User: I'd like to learn what makes an antibody better against one particular target, going swap by swap. Here are the two sequences.
Target, the ATP synthase peripheral stalk subunit OSCP from mitochondria: MMSVHRGEVPCTVTTASPLEGATLSELKTVLKSFLSQGQVLKLEAKTDPSIMGGMIVRIGEKYVDMSVKTKIQKLGRAMRETL
Starting antibody, heavy then light variable domain: VH: QVQLPESGPRLVKPSETLSLTCSVSGEKLLRLLTYITWIRQHPGKGLEWIGNINYNGGTYYSPSLKTRLTISIDTSKNQFYLRLNSATAADTAVYYCARGYSLPIEGEALESSLRVWGQGTTVTVSS VL: DIVMTQSPLSLPVTPGEPASISCRSSQSLLDIYGINVLDWYLQKPGQSPQLLIYLASNRASGVPDRFSGSGSGTYFTLKISRVEAEDVGVYYCMQHFQLPYTFGQGTKVEIK

Predicted starting complex, target first:
């Protein structure tokens, strides 16, 4: 999963609104499920209202954008190309 | 927090369509990471993977069922559906939905193990 | 398709004794990141399956430490250091390395 990084896996989760403690705890559990035995998740939660909703996840060197902002941008681009 | 389909045991006549629903609850942001897998178990037999779907609607089907199988999602209801057309007695089984997590990294999605299983729905195909 | 073969298919045990179940895959389950994409599930009598071990060797939340998984590539082992009465049921290995995902035939563990 995360090659060569044996101890700590840095992770940043950005949401449009602050994460509540219970949600953050569940998210940690989910993200840990992708890690190898012996790796420790170092999670930092960030808030950025400009993404409008959803979340952006950076885990190790990898990046996943599941924000509403990006979804709208991709949909708008696809609709213009079809029309 | 996977929920079973709405009704108990289901009787389906041969050639009819088998339809099941799996409801997923939980925090809204965590649902973005959901993938649902459908598994069935024939009477007295082992587990058979039949297909899966992620929250974006990406689907994969077992080759043996692909021509008859449709798996879909309604994100407004957080419900996942299985439809198996042209049912035969060989489709008699307990059907499970199971929840894992998917992190859709571009080029290579990460899919976790099946951490939560529904209770299963018994489907009998008989005239 | 990757074929998963379990041995034994039936395993009668005495409580307090160790138990071992093997699972062989027809292809290596080791991905490019060095992760074996192999899970173990337990289906207790009358219940849905539940995850025991993920990615060959990691115990799922709430799983007692008497359960351990090991192996790499094409050969994997689930061990129970001291079997308890509650451990009866059918154990399945499953690969999610390559579609279609496949299960082993199951190993039925029951008390002698």
């Amino acid at each position: 999963m995360m090659s060569v990084h044996r101890g700590e896996v840095p992770c940043t989760v950005t949401t449009a609104s602050p994460l509540e403690g219970a949600t953050l705890s569940e998210l940690k559990t989910v993200l840990k499920s992708f890690l190898s035995q012996g790796q420790v998740l170092k999670l930092e939660a960030k808030t950025d209202p400009s993404i409008m909703g959803g979340m952006i996840v950076r885990i190790g060197e990898k990046y996943v954008d599941m924000s509403v902002k990006t979804k709208i941008q991709k949909l708008g681009r696809a609709m213009r190309e079809t029309l | 927090q996977v929920q079973l389909p709405e009704s108990g045991p289901r009787l389906v006549k041969p050639s009819e369509t088998l339809s099941l629903t799996c409801s997923v609850s939980g925090e809204k942001l965590l649902r973005l990471l959901t993938y649902i897998t459908w598994i069935r178990q024939h009477p007295g037999k082992g587990l058979e993977w039949i297909g899966n779907i992620n929250y974006n609607g990406g689907t994969y089907y077992s080759p043996s069922l692909k021509t008859r199988l449709t798996i879909s999602i309604d994100t407004s209801k957080n419900q996942f559906y299985l439809r198996l057309n042209s049912a035969t007695a060989a489709d008699t089984a307990v059907y499970y939905c199971a929840r894992g997590y998917s992190l859709p990294i571009e080029g290579e999605a990460l899919e976790s193990s099946l951490r939560v299983w529904g209770q299963g729905t018994t489907v009998t195909v008989s005239s | 398709d990757i074929v998963m073969t379990q041995s034994p298919l039936s395993l009668p045990v005495t409580p307090g004794e160790p138990a071992s179940i093997s699972c062989r895959s027809s292809q290596s389950l080791l991905d490019i990141y060095g992760i074996n994409v192999l899970d173990w599930y337990l289906q207790k009598p009358g219940q849905s399956p539940q995850l025991l071990i993920y990615l060959a060797s990691n115990r799922a939340s709430g799983v007692p430490d008497r359960f351990s998984g090991s192996g790499s590539g094409t050969y994997f082992t689930l061990k129970i250091s001291r079997v308890e009465a509650e451990d009866v049921g059918v154990y399945y290995c499953m690969q999610h390395f390559q579609l279609p995902y496949t299960f082993g035939q199951g190993t039925k563990v029951e008390i002698k």
Where does the antibody sit?

Expert: It sits on a mostly greasy patch with polar edges. Target L27, V30 and F34 lie on helices, V64 on a strand, and G54, M55 and M66 in loops. K62 and E26 add charge, and S36 and Q37 form a polar rim. I'll mark antibody residues H: for heavy and L: for light, numbered straight along each chain; unprefixed residues after the word "target" belong to OSCP.

In the first heavy loop, H:L29, H:L30, H:L32 and H:L33 cover the target's G54, M55, M66, E26 and L27. In the third, H:Y101, H:L103, H:P104, H:I105 and H:L110 reach V30, F34, K62 and V64. The light chain adds L:Y33 at K62, L:I35 at S36 and L:S57 at Q37. Every structure here, and every verdict on binding, comes from a prediction model scoring the interface; nothing was measured in a lab.

User: Start with H:L29F. What was the leucine doing, and does a ring serve better?

Expert: H:L29, in the first heavy loop, rests against target G54. The phenylalanine design is inferior by the score, so leucine stays. The model gives no reliable placement for the new ring, so there are no contacts to read. Perhaps the larger, flat side chain fits poorly beside the glycine.

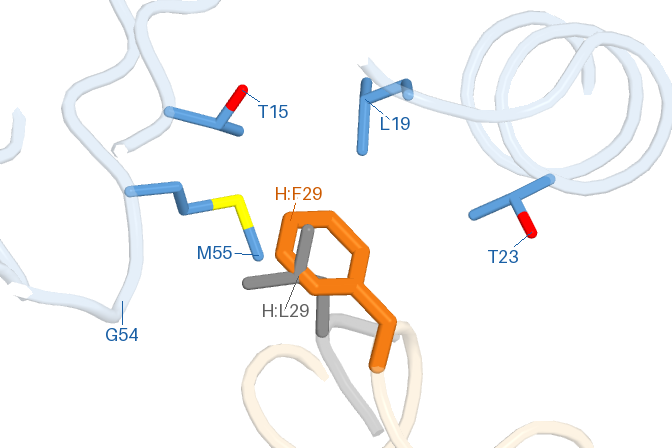
H:L29F, with the old side chain in gray, the new one in orange and target T15, L19, T23, G54 and M55 in blue. Each close-up shows one of several predicted models, with close polar atoms joined by dashes; the text goes by what most predictions agree on, which may be fewer bonds.

User: What about H:L110F, in the third heavy loop?

Expert: H:L110 packs against target F34. Swapping in phenylalanine leaves the prediction about level, and the best design so far is unchanged. The ring keeps F34 and also reaches K62, yet that extra contact brings no visible benefit. One greasy side chain seems to do about as well as the other here.

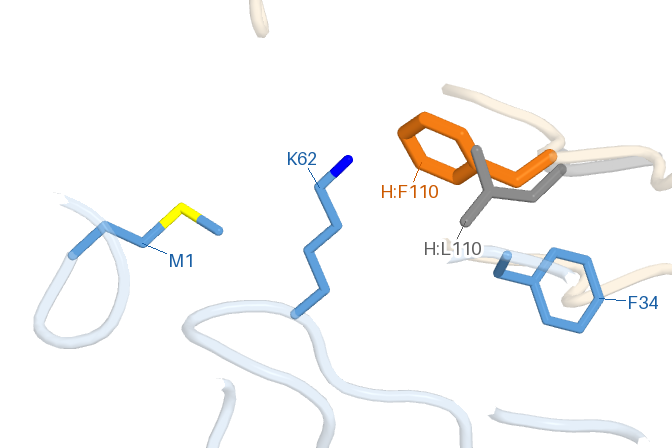
H:L110F beside target M1, F34 and K62.

User: Now a pair, H:L29M+L110V. That means a flexible side chain at G54 and a shorter one at F34.

Expert: This design is predicted to weaken binding, and it is set aside. Neither new residue is placed with confidence, so the model can't show what happened to the G54 and F34 contacts. Valine's smaller size may cost some cover at F34, but the two swaps came together and the blame can't be divided.

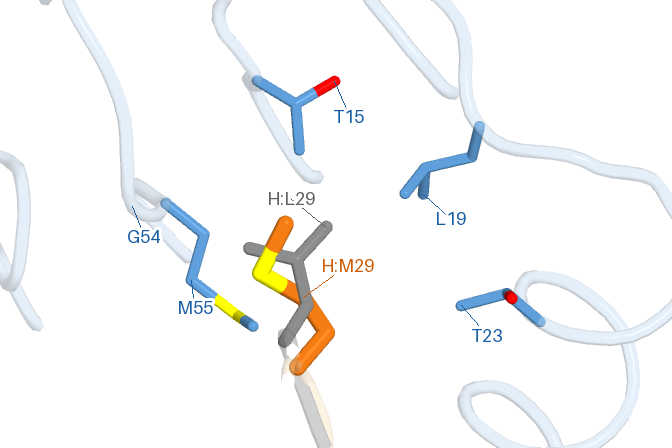
H:L29M, from the paired design, near target T15, L19, T23, G54 and M55.

User: On the light chain, consider L:I35K. It puts a positive charge where isoleucine was.

Expert: L:I35, in the first light loop, touches target S36 at the polar rim. The lysine design is superior by a wide margin and becomes the best design so far. L:K35 still packs against S36, though it also comes near K62, which carries the same charge. Meanwhile H:L110 lets go of F34, and L:Y33 loses its hydrogen bond to K62. The contact list therefore doesn't explain the gain; a polar side chain may simply suit this polar edge better than a greasy one.

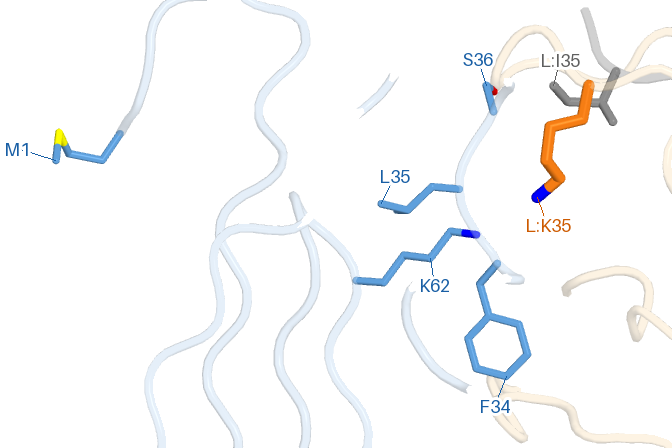
L:I35K near target M1, F34, L35, S36 and K62.

User: With L:K35 in place, take H:L33F+I105H. Which contacts are at stake?

Expert: Two greasy ones. H:L33 packs against target M55 and M66, while H:I105 packs against K62 and V64. The double swap is predicted to weaken binding severely, so both original residues stay. Neither replacement has a dependable position in the model. Histidine is more polar than isoleucine and may be a poor partner for V64, but the pair doesn't show which swap did the harm.

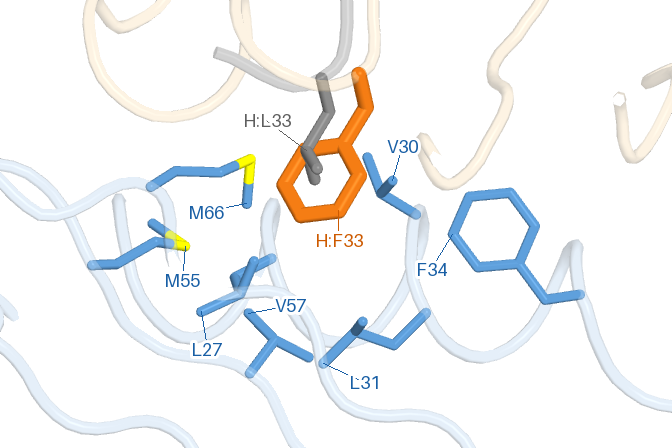
H:L33F, from the paired design, among target L27, V30, L31, F34, M55, V57 and M66.

User: L:Y33 lies against K62. Could L:Y33W, with its larger aromatic surface, hold the lysine better?

Expert: By the score it is inferior, and tyrosine is kept. Tryptophan still packs on target K62. H:L110 and H:S112 even pick up F34, while H:E27 loses a hydrogen bond to T23. Aromatic contact with K62 survives, so the likelier problem is tryptophan's bulk, though that is only an inference.

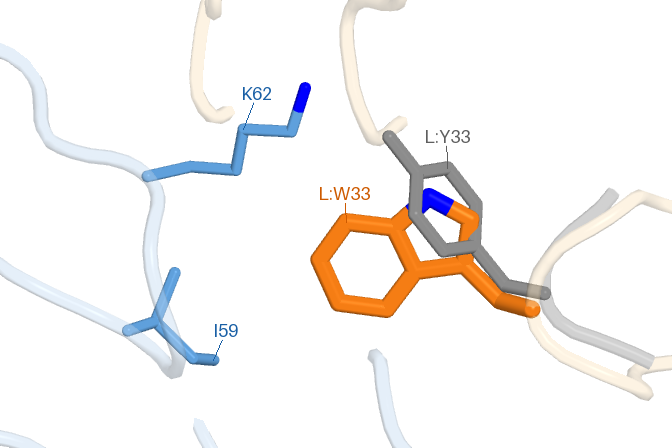
L:Y33W beside target I59 and K62.

User: Next is H:K28Y+L110I. Do those positions touch the target at all?

Expert: Not steadily. In the best design so far, neither H:K28, in the first heavy loop, nor H:L110 has a lasting contact. The pair is predicted to strengthen binding, and both swaps are carried forward. H:Y28 now brushes target G54 and V68, H:I110 still has no steady partner, and H:E27 gives up its hydrogen bond to T23. The aromatic ring's new touch may help, but the two swaps were never separated.

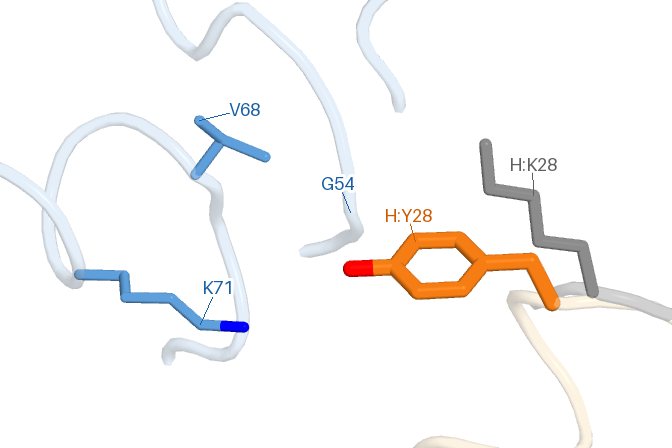
H:K28Y, from the paired design, near target G54, V68 and K71.

User: If a ring sits at 28, try a bigger one, with a change in the third loop as well: H:Y28W+E108G.

Expert: At the start of this trial H:Y28 only grazes target G54 and V68, but H:E108 forms a salt bridge with K62. The new design is far inferior by the score and goes no further. H:W28 does pack on G54, H:I110 regains F34, and L:N58 reaches Q37. Against that, the salt bridge is gone, H:L32 loses M66 and H:I105 loses V64. Losing the negative charge opposite K62 is a plausible cause, though the tryptophan could share it.

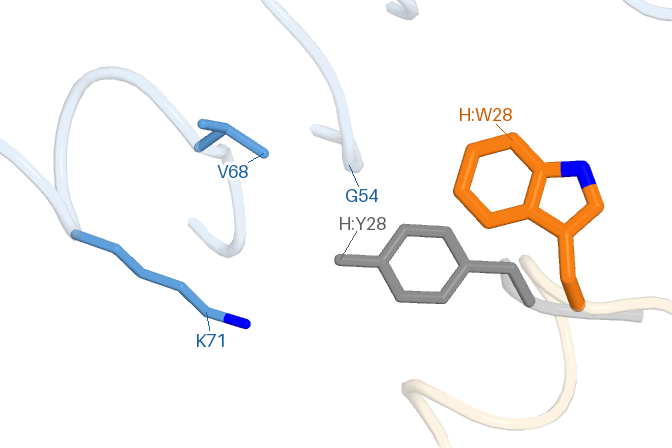
H:Y28W, from the paired design, near target G54, V68 and K71.

User: H:R115 is also in the third heavy loop. What does H:R115F do?

Expert: The arginine makes only light contact with target S33. Replacing it is predicted to weaken binding, so arginine remains. The phenylalanine packs more fully on S33, and H:I110 gains F34 and K62, which makes this a case where more contacts don't mean a better prediction. A greasy ring may suit a polar serine poorly.

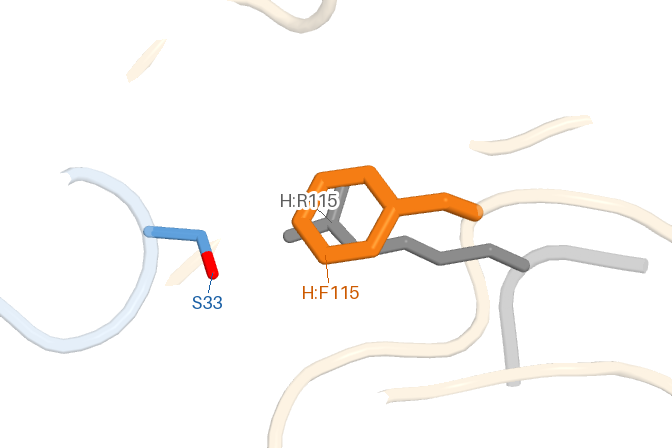
H:R115F beside target S33.

User: Then H:Y35A, which trims a large side chain at the end of the first heavy loop.

Expert: H:Y35 has no steady contact with the target. Even so, the alanine design is superior by the score and becomes the best design so far. H:A35 touches nothing on the target either, so the contacts offer no explanation. Any benefit would have to be indirect, perhaps through how the antibody's own loops settle around a smaller side chain.

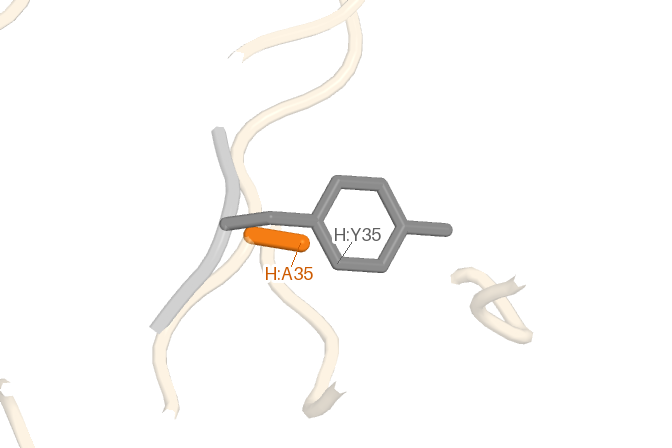
H:Y35A, with no target residue close enough to be drawn.

User: Back to the leucines. H:L30I only changes the shape of the side chain. What does it cover?

Expert: H:L30 packs against target E26 and L27. Isoleucine comes out roughly even, so leucine stays. H:I30 holds the same two residues, while H:L33 gains V30 and L:Y33 loses its packing on K62. Similar size and greasiness probably account for the similar result.

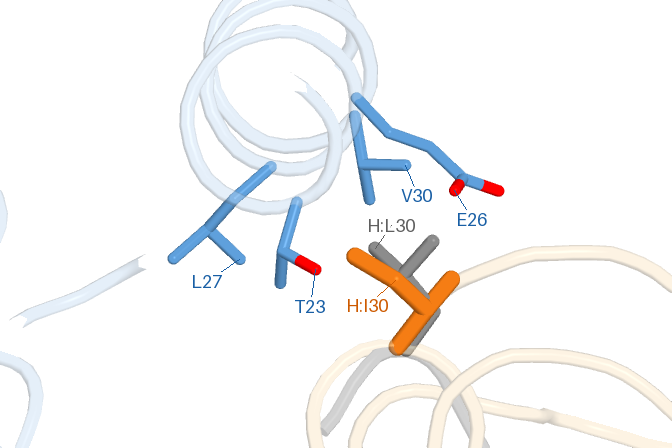
H:L30I among target T23, E26, L27 and V30.

User: And H:L103M, at the middle of the third heavy loop?

Expert: In the best design so far, H:L103 packs against target F34, K62 and V64. The methionine design is no real improvement or loss, and it isn't adopted. H:M103 keeps all three and adds V57, I59 and Y63, but H:I105 drops V64. Both side chains are greasy and of similar size, which fits the near tie.

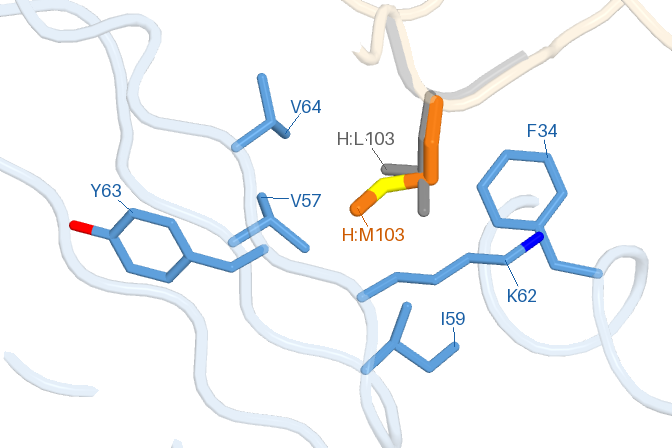
H:L103M among target F34, V57, I59, K62, Y63 and V64.

User: What if position 30 loses its side chain altogether, with H:L30G?

Expert: That removes the greasy cover over target E26 and L27. The prediction falls steeply, and leucine is retained. H:G30 merely grazes E26, and the whole pose shifts. H:L33 gains V30 and H:R115 bonds to the backbone of S33, but H:L32 loses M66 and H:E27 ends up near E26, negative beside negative. The simplest reading is that glycine has no side chain to fill the space.

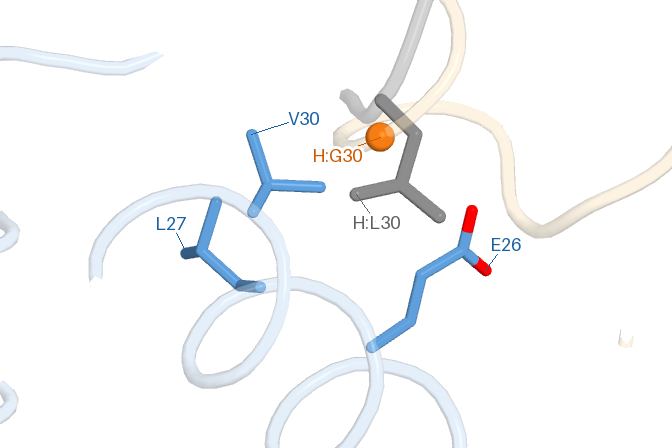
H:L30G near target E26, L27 and V30.

User: Consider H:L29W+Y101V, large for small in one loop and small for large in another.

Expert: H:L29 now packs on target G54 and M55, and H:Y101 on V30 and F34. The paired design is far inferior by the score, so both originals stay. H:W29 spreads over T15, L19, T23, G54 and M55, and H:V101 still touches V30 and F34, yet L:Y33 loses K62. Valine offers less surface than tyrosine, which may matter, but the pair can't tell us whether that or the tryptophan is responsible.

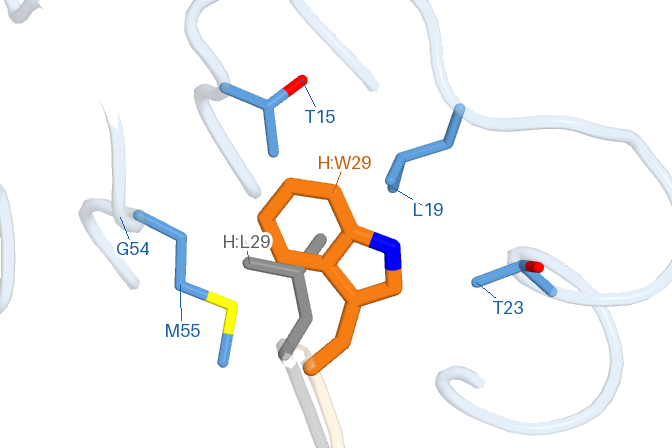
H:L29W, from the paired design, among target T15, L19, T23, G54 and M55.

User: H:L29Y+L30K puts a ring and a charge side by side. Does E26 welcome the lysine?

Expert: It does form a salt bridge with it. Overall, though, the design scores about the same as the best design so far, which stands. H:Y29 covers target T15, L19, T23, L27 and M55, and H:K30 packs on E26 and V30 but no longer on L27. H:L32 also loses M66. Opposite charges suit each other here, and that may offset the lost greasy contact.

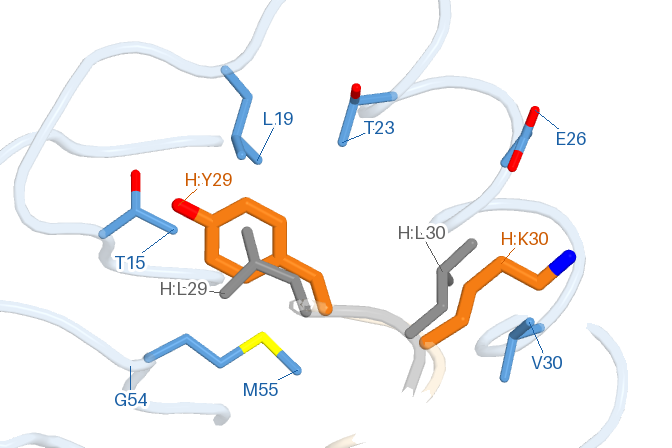
H:L29Y+L30K among target T15, L19, T23, E26, V30, G54 and M55.

User: Now H:L33W+L:I32K. What do those two residues do beforehand?

Expert: H:L33 packs on target M55 and M66; L:I32 has no steady contact. Together the swaps are predicted to weaken binding greatly, and neither is kept. H:W33 reaches L27, V30, L31, M55 and V57 but leaves M66, while H:L32 loses G54 and H:L103 loses V64. L:K32 still touches nothing steadily. The tryptophan's bulk may push neighbors out of place, though the light-chain swap can't be cleared.

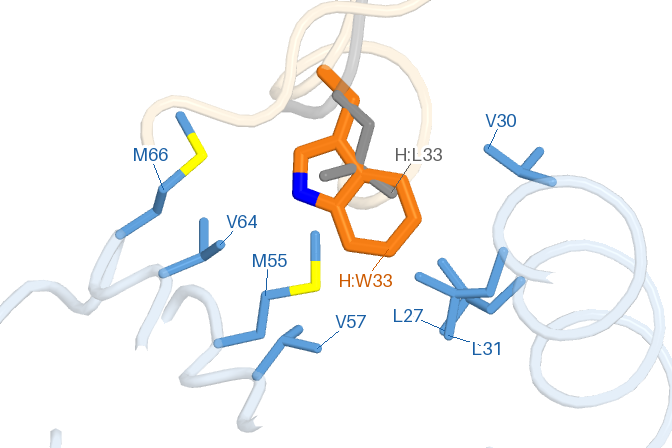
H:L33W, from the paired design, among target L27, V30, L31, M55, V57, V64 and M66.

User: So which design stands at the end?

Expert: The one carrying L:I35K, H:K28Y+L110I and H:Y35A. It is predicted to be far superior to the starting antibody, with a confidently modelled interface, though whether it truly binds is unknown.
Best design overall, heavy then light variable domain: VH: QVQLPESGPRLVKPSETLSLTCSVSGEYLLRLLTAITWIRQHPGKGLEWIGNINYNGGTYYSPSLKTRLTISIDTSKNQFYLRLNSATAADTAVYYCARGYSLPIEGEAIESSLRVWGQGTTVTVSS VL: DIVMTQSPLSLPVTPGEPASISCRSSQSLLDIYGKNVLDWYLQKPGQSPQLLIYLASNRASGVPDRFSGSGSGTYFTLKISRVEAEDVGVYYCMQHFQLPYTFGQGTKVEIK

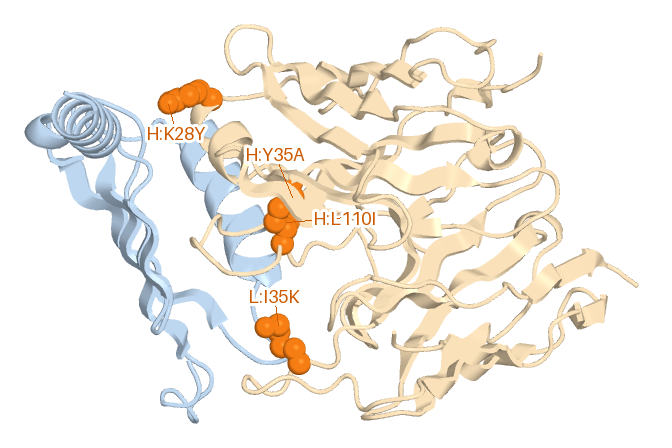
The whole complex, with the target in pale blue, the antibody in pale orange and the side chains that differ from the start as orange spheres.

User: What does this target want from a binder?

Expert: The predictions favor a greasy core with polar, charged edges. At H:30, keep a side chain with some reach over target E26 and L27: leucine and isoleucine score alike, lysine holds level when paired with H:L29Y, and glycine fails badly. At H:29, leucine is never beaten; phenylalanine alone is worse, and only the tyrosine pair keeps pace. At H:33, leucine facing M55 and M66 looks safest, since both designs with a larger ring there fall far behind, though each carried a second swap. H:103 accepts leucine or methionine against F34, K62 and V64, and H:110 is forgiving among greasy residues.

Around K62, tyrosine is favored over tryptophan at L:33, and keeping the negative H:E108 is sensible, if unproven on its own. Lysine is strongly favored at L:35 by the polar rim, and arginine over phenylalanine at H:115 near S33. Alanine is preferred to tyrosine at H:35, away from the target, for reasons the contacts don't show. Above all, avoid judging a swap by how much it touches: several larger side chains gain contacts here and still score worse.